# A minibinder against a CENP-V/GFA domain-containing protein

The target was a CENP-V/GFA domain-containing protein from Parvularculaceae.

Target sequence: MTDLNFQCRCGAVKGVAHDAGGSMGIRVVCYCADCQAFAHFLQCEDEYLDAAGGSDIYQTSPSRLEVTEGKDRLKSVILGPDAKLHRFYASCCMTPIVNTIPGRKLPFAGTLARNYDASRREEVFGAPKTAVFAKYAQGEPVTKAKIATPFLILDLMRRATAEWMSGRSKENVFLDAEDEGLITPHVLTAEERAALDARAAASASERAARA

Starting binder: MKFTEEDLEEFKEFLSKKSKNSYAAQLFVFIVYSLMNGGNEEKILEALEEYLKHNFPDFDFGEDDEESFFDLLKKMVDEMEDLYKEFQKELFDR

Computed backbone of the complex, before any changes:
């Protein structure tokens, strides 16, 4: 079992993923519109999105994640009035930290692989297993979709059921901070979200023009 | 939803009975069985494909958005939770 440290870009927020690279996690590249919008909201798209707009995600159970320093620097955003995920970031340097599902029924946490110890993360996580939501890639996906949808759903539901059976399915330090009133999610308006989507599309056109 | 070790065998039996009339129960029983005993991955995949065909016939992970994916997951989890509540009710009525 391997612990792997992560931090925000300035180092003020630090955490650890327990059992990193184990059976409770998977590394994927997500091309969805929300992940692209989140990077643009934080103005970190140059560092966190690949050439086609993909985010390098280590997805695991929230029960495996601990914040060891800088919890008071965390904020959360919901990327529109209909958006499902709570997206946590370090406000000191506008670094994405984790995306999670509220309500504690389905244990789900998407972290950014880029935030993990650069000297160890490739050996611990291995290469991304697949792209997800590749339709939303801006141009040719850098990482290809390699795993059929039923296998990804099966993997996720098997891991969630294991957490239900072990009694750890409700453990989520990020949602705890919201429940305790330490973090209040900021919900973007539909207009604000549309502006982010426009920015993502413009960024892709600019890259395509330079190529 | 919360599963204890004492309740797992009874819950598995309950799901087996329900699987005749519920794609969710069929999927869930195979997942639980696999986690308890080591399982037949082919059976679990077959049950999942039947569940998706019945409940989400047009879903395509590569073609749908993230929001549609989480709606699918929410439905799966809600149905599994409903089965658990039905199980608890039957235990109470004994």
């Amino acid at each position: 079992m391997t612990d792997l440290n992560f931090q925000c870009r300035c180092g003020a927020v630090k955490g650890v993923a327990h059992d990193a690279g184990g059976s409770m996690g998977i590394r994927v590249v997500c091309y969805c519109a929300d992940c692209q919008a989140f990077a643009h909201f934080l103005q970190c798209e140059d560092e966190y999105l690949d050439a086609a707009g993909g985010s390098d995600i280590y997805q695991t159970s929230p029960s495996r994640l601990e914040v060891t320093e800088g919890k008071d620097r965390l904020k959360s955003v919901i990327l529109g009035p209909d958006a499902k995920l709570h997206r946590f970031y370090a406000s000191c340097c506008m670094t994405p930290i984790v995306n999670t599902i509220p309500g504690r029924k389905l244990p789900f946490a998407g972290t950014l692989a880029r935030n993990y110890d650069a000297s160890r993360r490739e050996e611990v996580f291995g290469a991304p297993k697949t792209a997800v939501f590749a339709k939303y890639a801006q141009g040719e996906p850098v990482t290809k979709a390699k795993i059929a949808t039923p296998f990804l759903i099966l993997d996720l539901m098997r891991r969630a059921t294991a957490e239900w059976m072990s009694g750890r399915s409700k453990e989520n330090v990020f949602l705890d901070a919201e429940d305790e009133g330490l973090i209040t999610p900021h919900v973007l308006t539909a207009e604000e979200r549309a502006a982010l989507d426009a920015r993502a599309a413009a960024s892709a056109s600019e890259r395509a023009a330079r190529a | 939803m919360k599963f204890t070790e004492e309740d797992l065998e009874e819950f598995k039996e309950f799901l087996s009975k329900k699987s005749k009339n519920s794609y969710a129960a069929q999927l869930f029983v195979f997942i639980v069985y696999s986690l308890m005993n080591g399982g037949n991955e082919e059976k679990i995949l077959e049950a999942l494909e039947e569940y998706l065909k019945h409940n989400f016939p047009d879903f395509d992970f590569g073609e749908d958005d993230e929001e549609s994916f989480f709606d699918l997951l929410k439905k799966m989890v809600d149905e599994m939770e409903d089965l658990y509540k039905e199980f608890q009710k039957e235990l109470f009525d004994r």

All structures and binding changes were computed rather than measured, with each outcome reflecting how a structure prediction model judged that variant's interface.

## The face against the target's helix

Swapping binder isoleucine 31 to tryptophan in helix 2 and isoleucine 44 to valine in helix 3 was predicted to be very harmful. Ile31 had rested against target Thr161, and Ile44 against target Leu154. The variant could not be placed reliably, so its contacts were unknown. The bulky indole may have crowded the target's helix, but neither swap was tested alone.

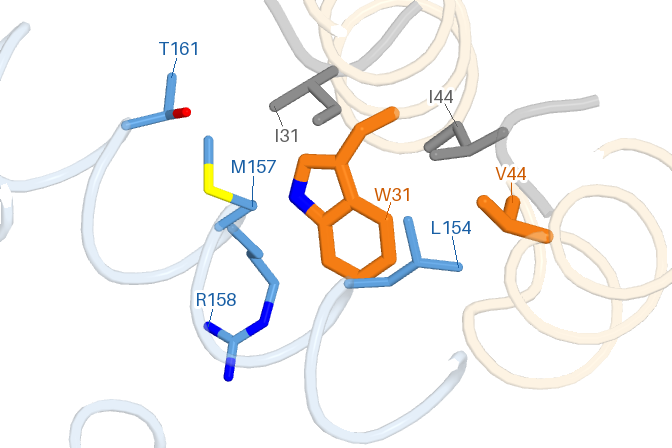
Isoleucine 31 to tryptophan and isoleucine 44 to valine, with old side chains gray, new ones orange, and target Leu154, Met157, Arg158 and Thr161 blue. Dashes in these pictures mark polar contacts in a single prediction; the description keeps to bonds found in a majority of the models.

A variant with phenylalanine 3 to leucine and aspartate 65 to glutamate in the loops, plus methionine 76 to glutamate in helix 4, ranked far lower than the start. Phe3 had touched target Trp164 and Met165, Asp65 target Tyr136, and Met76 target Ile153 and Met157. No dependable complex emerged. Glu76 was the likeliest culprit, since burying a charge against hydrophobic side chains is costly.

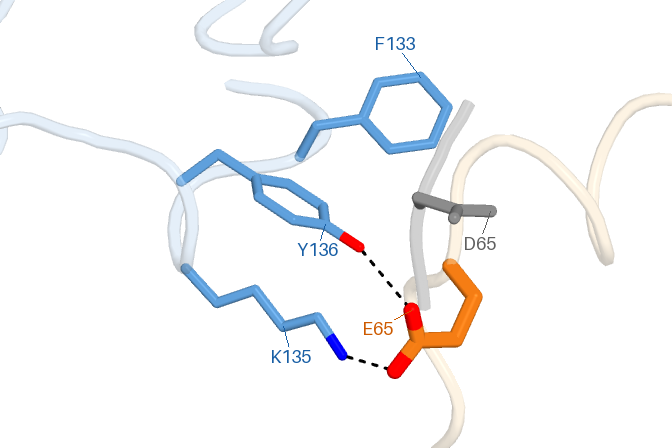
Aspartate 65 to glutamate, beside target Phe133, Lys135 and Tyr136.

Changing leucine 35 to tyrosine, glutamate 41 to valine and methionine 76 to histidine was expected to reduce affinity sharply, leaving the start as the incumbent. Leu35 in helix 2 had nestled among target Arg158, Thr161, Ala162 and Met165, while Glu41 in helix 3 formed a salt bridge with that arginine. The variant's placement was uncertain, but valine could not supply the bridge, and histidine again put a polar group where hydrophobic packing seemed to be needed.

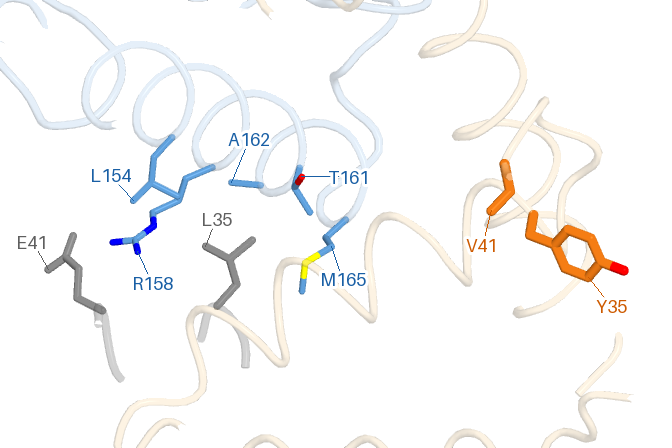
Leucine 35 to tyrosine and glutamate 41 to valine, overlaid on the incumbent's pose near target Arg158, Thr161, Ala162 and Met165.

## The loops and helix 4

With phenylalanine 3 to leucine, glutamate 66 to glutamine and glutamate 81 to leucine, the binder came out far ahead in the prediction and became the incumbent. In helix 4, Glu66 had paired with target Arg87 but also sat near the like charge of target Asp34. Neutral Gln66 gave up both interactions, stayed against target Cys32 and Phe133, and gained a backbone hydrogen bond to target Tyr136.

Leu81 lost the salt bridge to target Lys105 but still lay against it and reached target Trp164. Leu3 kept target Met165 and exchanged Trp164 for Ala162. Relieved repulsion and added hydrophobic packing were plausible reasons, though no single swap could be credited. Leu3's presence here suggested it had not caused the earlier setback.

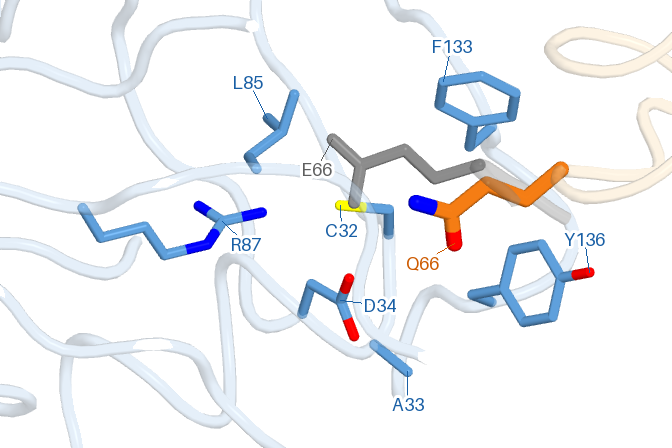
Glutamate 66 to glutamine, among target Cys32, Asp34, Arg87, Phe133 and Tyr136.

Phenylalanine 11 to tyrosine in helix 1, paired with aspartate 65 to tyrosine, ranked far below the new incumbent. Tyr11 retained the contact with target Met165. Asp65 had only grazed target Phe133, Lys135 and Tyr136, whereas Tyr65 leaned on target Thr149. Binder Phe28 also came away from target Thr161 and Trp164, hinting that the larger side chains disturbed packing elsewhere.

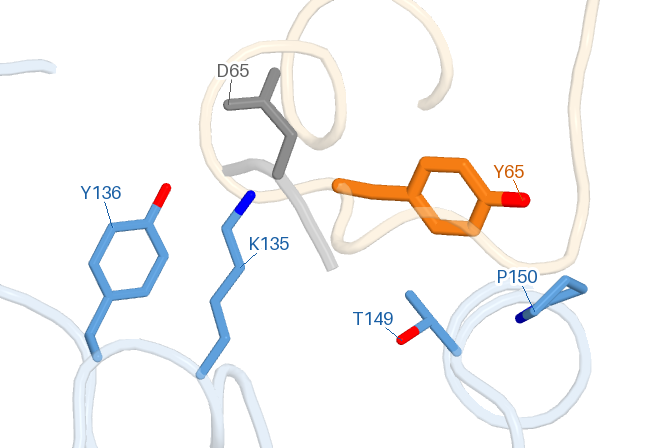
Aspartate 65 to tyrosine, with target Lys135, Tyr136, Thr149 and Pro150.

Swapping aspartate 64 to asparagine and glutamine 66 to histidine was predicted to be harmful. Loop residue Asp64 had hydrogen-bonded to the backbone of target Phe133 and Ala134, while Asn64 instead made a backbone hydrogen bond to target Lys135. His66 stayed against target Cys32 and Phe133 but lost the bond to Tyr136. Farther off, binder Leu27 and Ile31 left target Leu154 as binder Phe70 gained packing, so the contacts did not single out a cause.

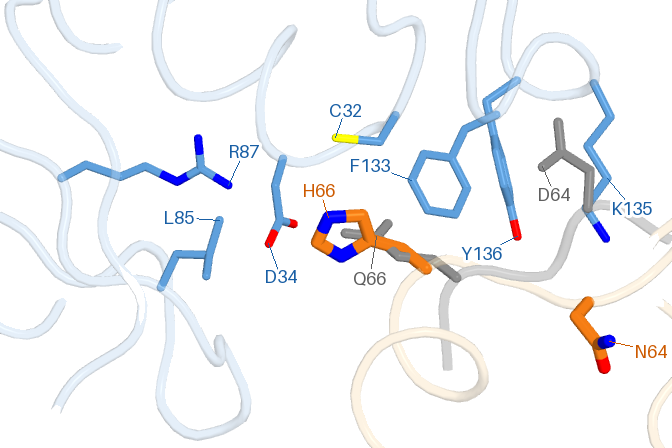
Glutamine 66 to histidine and aspartate 64 to asparagine, near target Cys32, Phe133, Lys135 and Tyr136.

## The hydrophobic center and the N-terminal edge

The next variant combined leucine 48 to tryptophan in helix 3 with phenylalanine 70 to tyrosine, leucine 73 to valine and leucine 81 to alanine in helix 4. It came out far behind in the prediction. Trp48 kept target Pro150 and Leu154 and added Ile153, while Tyr70 held target Lys84 but lost Leu85. Val73 touched target Ile153 in place of Leu106 and Leu156, and Ala81 kept only target Trp164. Adding bulk on one helix while trimming the other may have spoiled the fit.

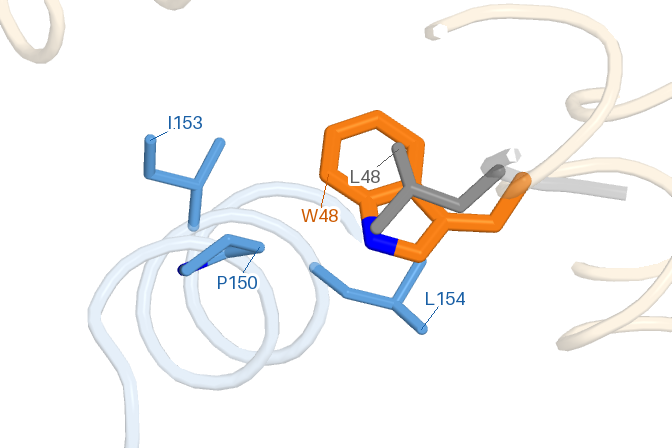
Leucine 48 to tryptophan, beside target Pro150, Ile153 and Leu154.

Together, methionine 1 to phenylalanine, leucine 72 to methionine and aspartate 78 to phenylalanine were expected to reduce affinity greatly. At the N-terminus, Phe1 lost target Ser166 and merely brushed Met165. In helix 4, Met72 met target Ile153 as leucine had. Phe78 lay against target Lys105 but could not replace aspartate's salt bridge to it, a possible source of the loss.

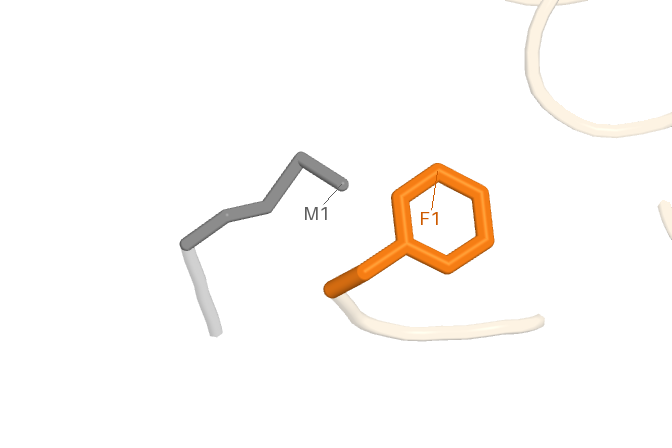
Methionine 1 to phenylalanine, with the old binder overlaid on the new pose and no target residue near enough to draw.

Leucine 8 to lysine in helix 1 and valine 29 to leucine in helix 2 were predicted to be helpful, and both were carried forward. Lys8 only skimmed target Met165, where leucine had packed, and position 29 had no consistent target contact before or after. The benefit may have been indirect: binder Lys2 settled against target Ser166, and binder Leu3 formed a hydrogen bond with target Met165, backbone to backbone.

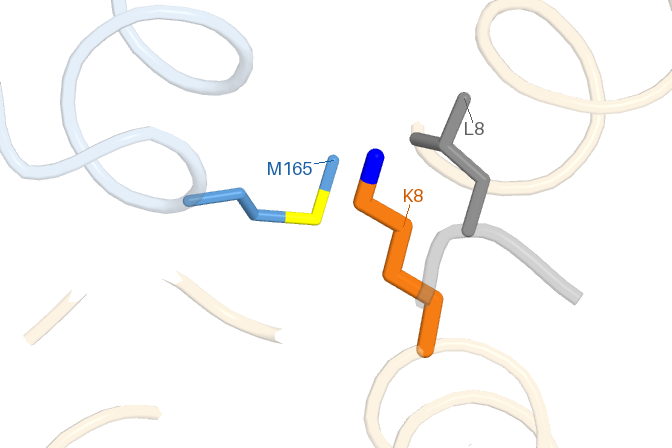
Leucine 8 to lysine, next to target Met165.

## Helix 4 and the loop leading into it

Changing glutamate 67 to lysine and phenylalanine 70 to valine left the variant ranked far below the incumbent. Glu67 had lacked a lasting target contact, whereas Phe70 had covered target Leu85 and Ile101. The prediction settled on no trustworthy arrangement. Valine was perhaps too short for that hydrophobic patch, although the charge reversal near target Lys84 could also have contributed.

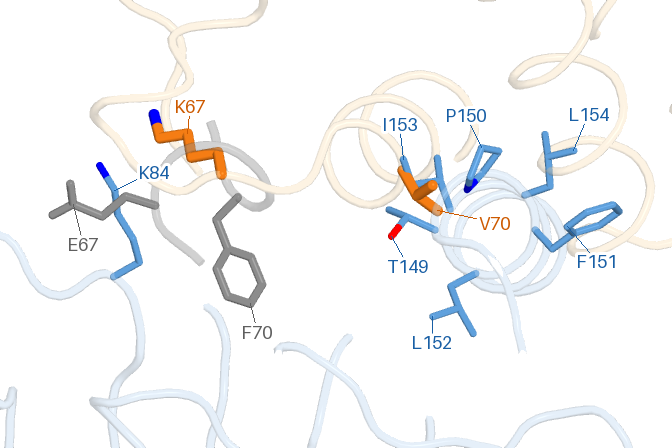
Phenylalanine 70 to valine and glutamate 67 to lysine, overlaid on the incumbent's pose, with target Lys84 and Thr149 through Leu154.

A variant carrying isoleucine 44 to alanine, phenylalanine 61 to isoleucine, aspartate 64 to proline and lysine 85 to asparagine was expected to enhance affinity and became the incumbent. In the loop, Ile61 preserved the backbone hydrogen bond to target Thr149 and now packed against it as well as Pro150. Pro64 also rested on target Thr149, where aspartate's contacts had become faint, and may have helped by stiffening the loop. Position 85 still made no regular target contact. Ala44 still reached target Leu154, and this tolerance of a smaller residue cast more suspicion on Trp31 in the first variant.

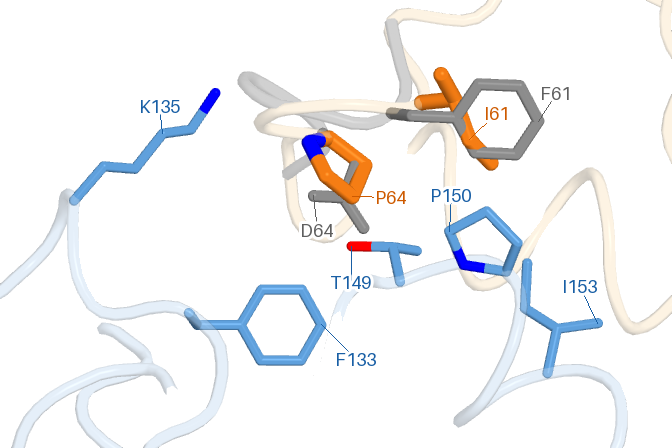
Aspartate 64 to proline and phenylalanine 61 to isoleucine, near target Phe133, Lys135, Thr149 and Pro150.

Swapping phenylalanine 28 to leucine, glutamine 66 to valine, tyrosine 84 to leucine and lysine 89 to glutamate was predicted to be harmless but no improvement, so the incumbent stayed. Leu28 kept target Thr161 and lost Trp164. Val66 retained only target Phe133, giving up hydrogen bonds to Ala33 and Tyr136. Leu84 still touched target Trp164 without bonding to its backbone, and position 89 remained uninvolved. Those hydrogen bonds seemed dispensable, or were offset by new packing of binder Phe11 and Val32 on target Met165.

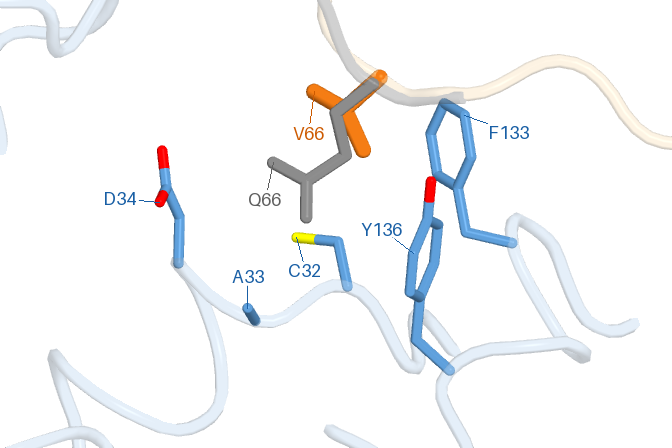
Glutamine 66 to valine, among target Cys32, Ala33, Asp34, Phe133 and Tyr136.

Glutamate 63 to glutamine with phenylalanine 70 to tyrosine came out about level in the prediction and was not kept. Position 63 held its hydrogen bond to target Lys135, made through the backbone and so not reliant on charge. Tyr70 stayed on target Leu85 and traded Ile101 for Lys84. Either aromatic ring appeared to serve, suggesting that the earlier Tyr70 variant had suffered from its other swaps.

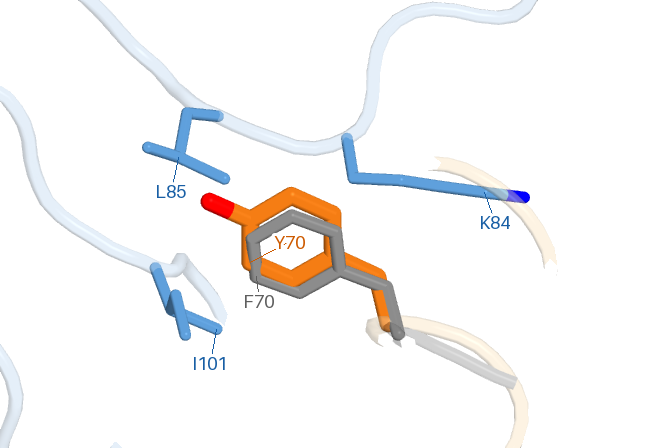
Phenylalanine 70 to tyrosine, beside target Lys84, Leu85 and Ile101.

## Around target Trp164 and Arg158

With glycine 62 to proline in the loop and valine 77 to alanine in helix 4, expected affinity was essentially unchanged, and the incumbent stood. Position 62 only grazed target Thr149 either way. Ala77 kept target Leu106 and Trp164 but no longer reached Lys105 or Met157. New contacts, including binder Phe69 with target Leu156, may have compensated.

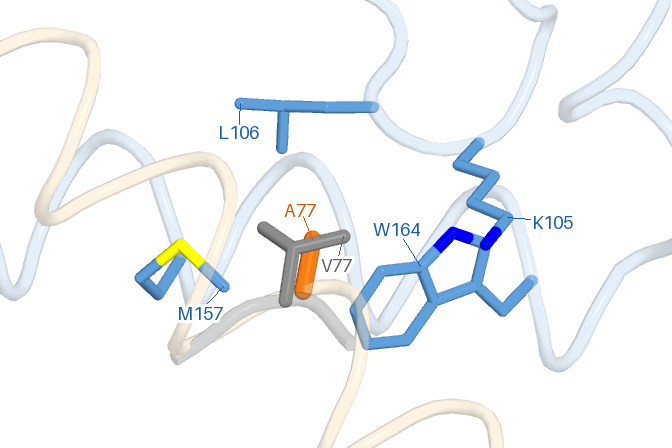
Valine 77 to alanine, among target Lys105, Leu106, Met157 and Trp164.

Combining phenylalanine 28 to glutamine, leucine 35 to tyrosine, leucine 45 to methionine and aspartate 78 to glutamate gave a variant that ranked lower. Gln28 scarcely met target Thr161 and Trp164, and Tyr35 kept target Arg158 but lost Thr161 and Ala162. Met45 added target Leu154 to Pro150 and Phe151. Glu78 lost the salt bridge to target Lys105 despite keeping its charge. Thinner packing along helix 2 and the missing bridge were both plausible causes.

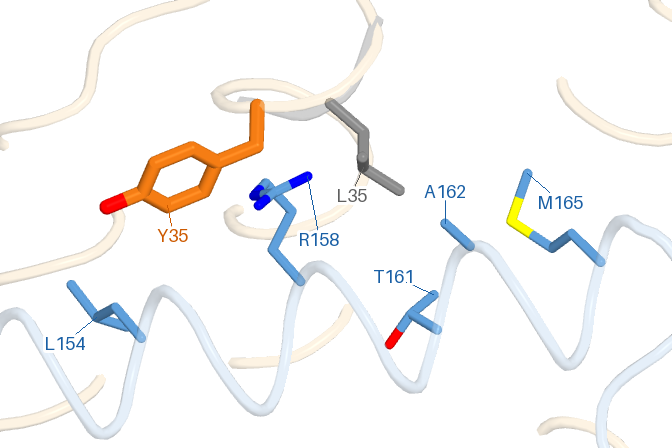
Leucine 35 to tyrosine, near target Arg158, Thr161, Ala162 and Met165.

## The whole interface

The best design was the variant that introduced Ala44, Ile61, Pro64 and Asn85, having inherited Leu3, Lys8, Leu29, Gln66 and Leu81. It ranked far higher than the start, with a confidently predicted interface.

Final binder: MKLTEEDKEEFKEFLSKKSKNSYAAQLFLFIVYSLMNGGNEEKALEALEEYLKHNFPDFDIGEPDQESFFDLLKKMVDEMLDLYNEFQKELFDR

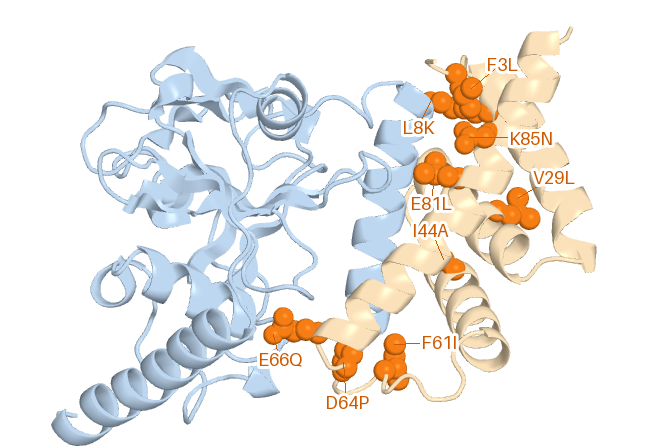
The final complex, with the target pale blue, the binder pale orange, and side chains that differ from the start as orange spheres.

The predictions favored a hydrophobic face along the target's helix from Pro150 to Met165, carried by binder Phe28, Ile31, Leu35, Leu45, Leu48, Phe69, Leu73, Met76, Met80 and Leu81. They also favored an aromatic ring at binder position 70 against target Leu85, and glutamine or valine at position 66 near target Asp34. Around this core, binder Glu41, Asp71 and Asp78 paired with target Arg158, Lys84 and Lys105, respectively. Backbone hydrogen bonds tied binder positions 3, 61 and 63 to target Met165, Thr149 and Lys135, while binder positions 44 and 77 tolerated alanine.

Since the swaps always came in groups, the cautions remained inferences. The predictions leaned against binders with polar or charged residues at 28 or 76, large aromatics at 31, 35, 48 or 65, shortened side chains at 70 or 73, or swaps that broke the salt bridges at 41 and 78.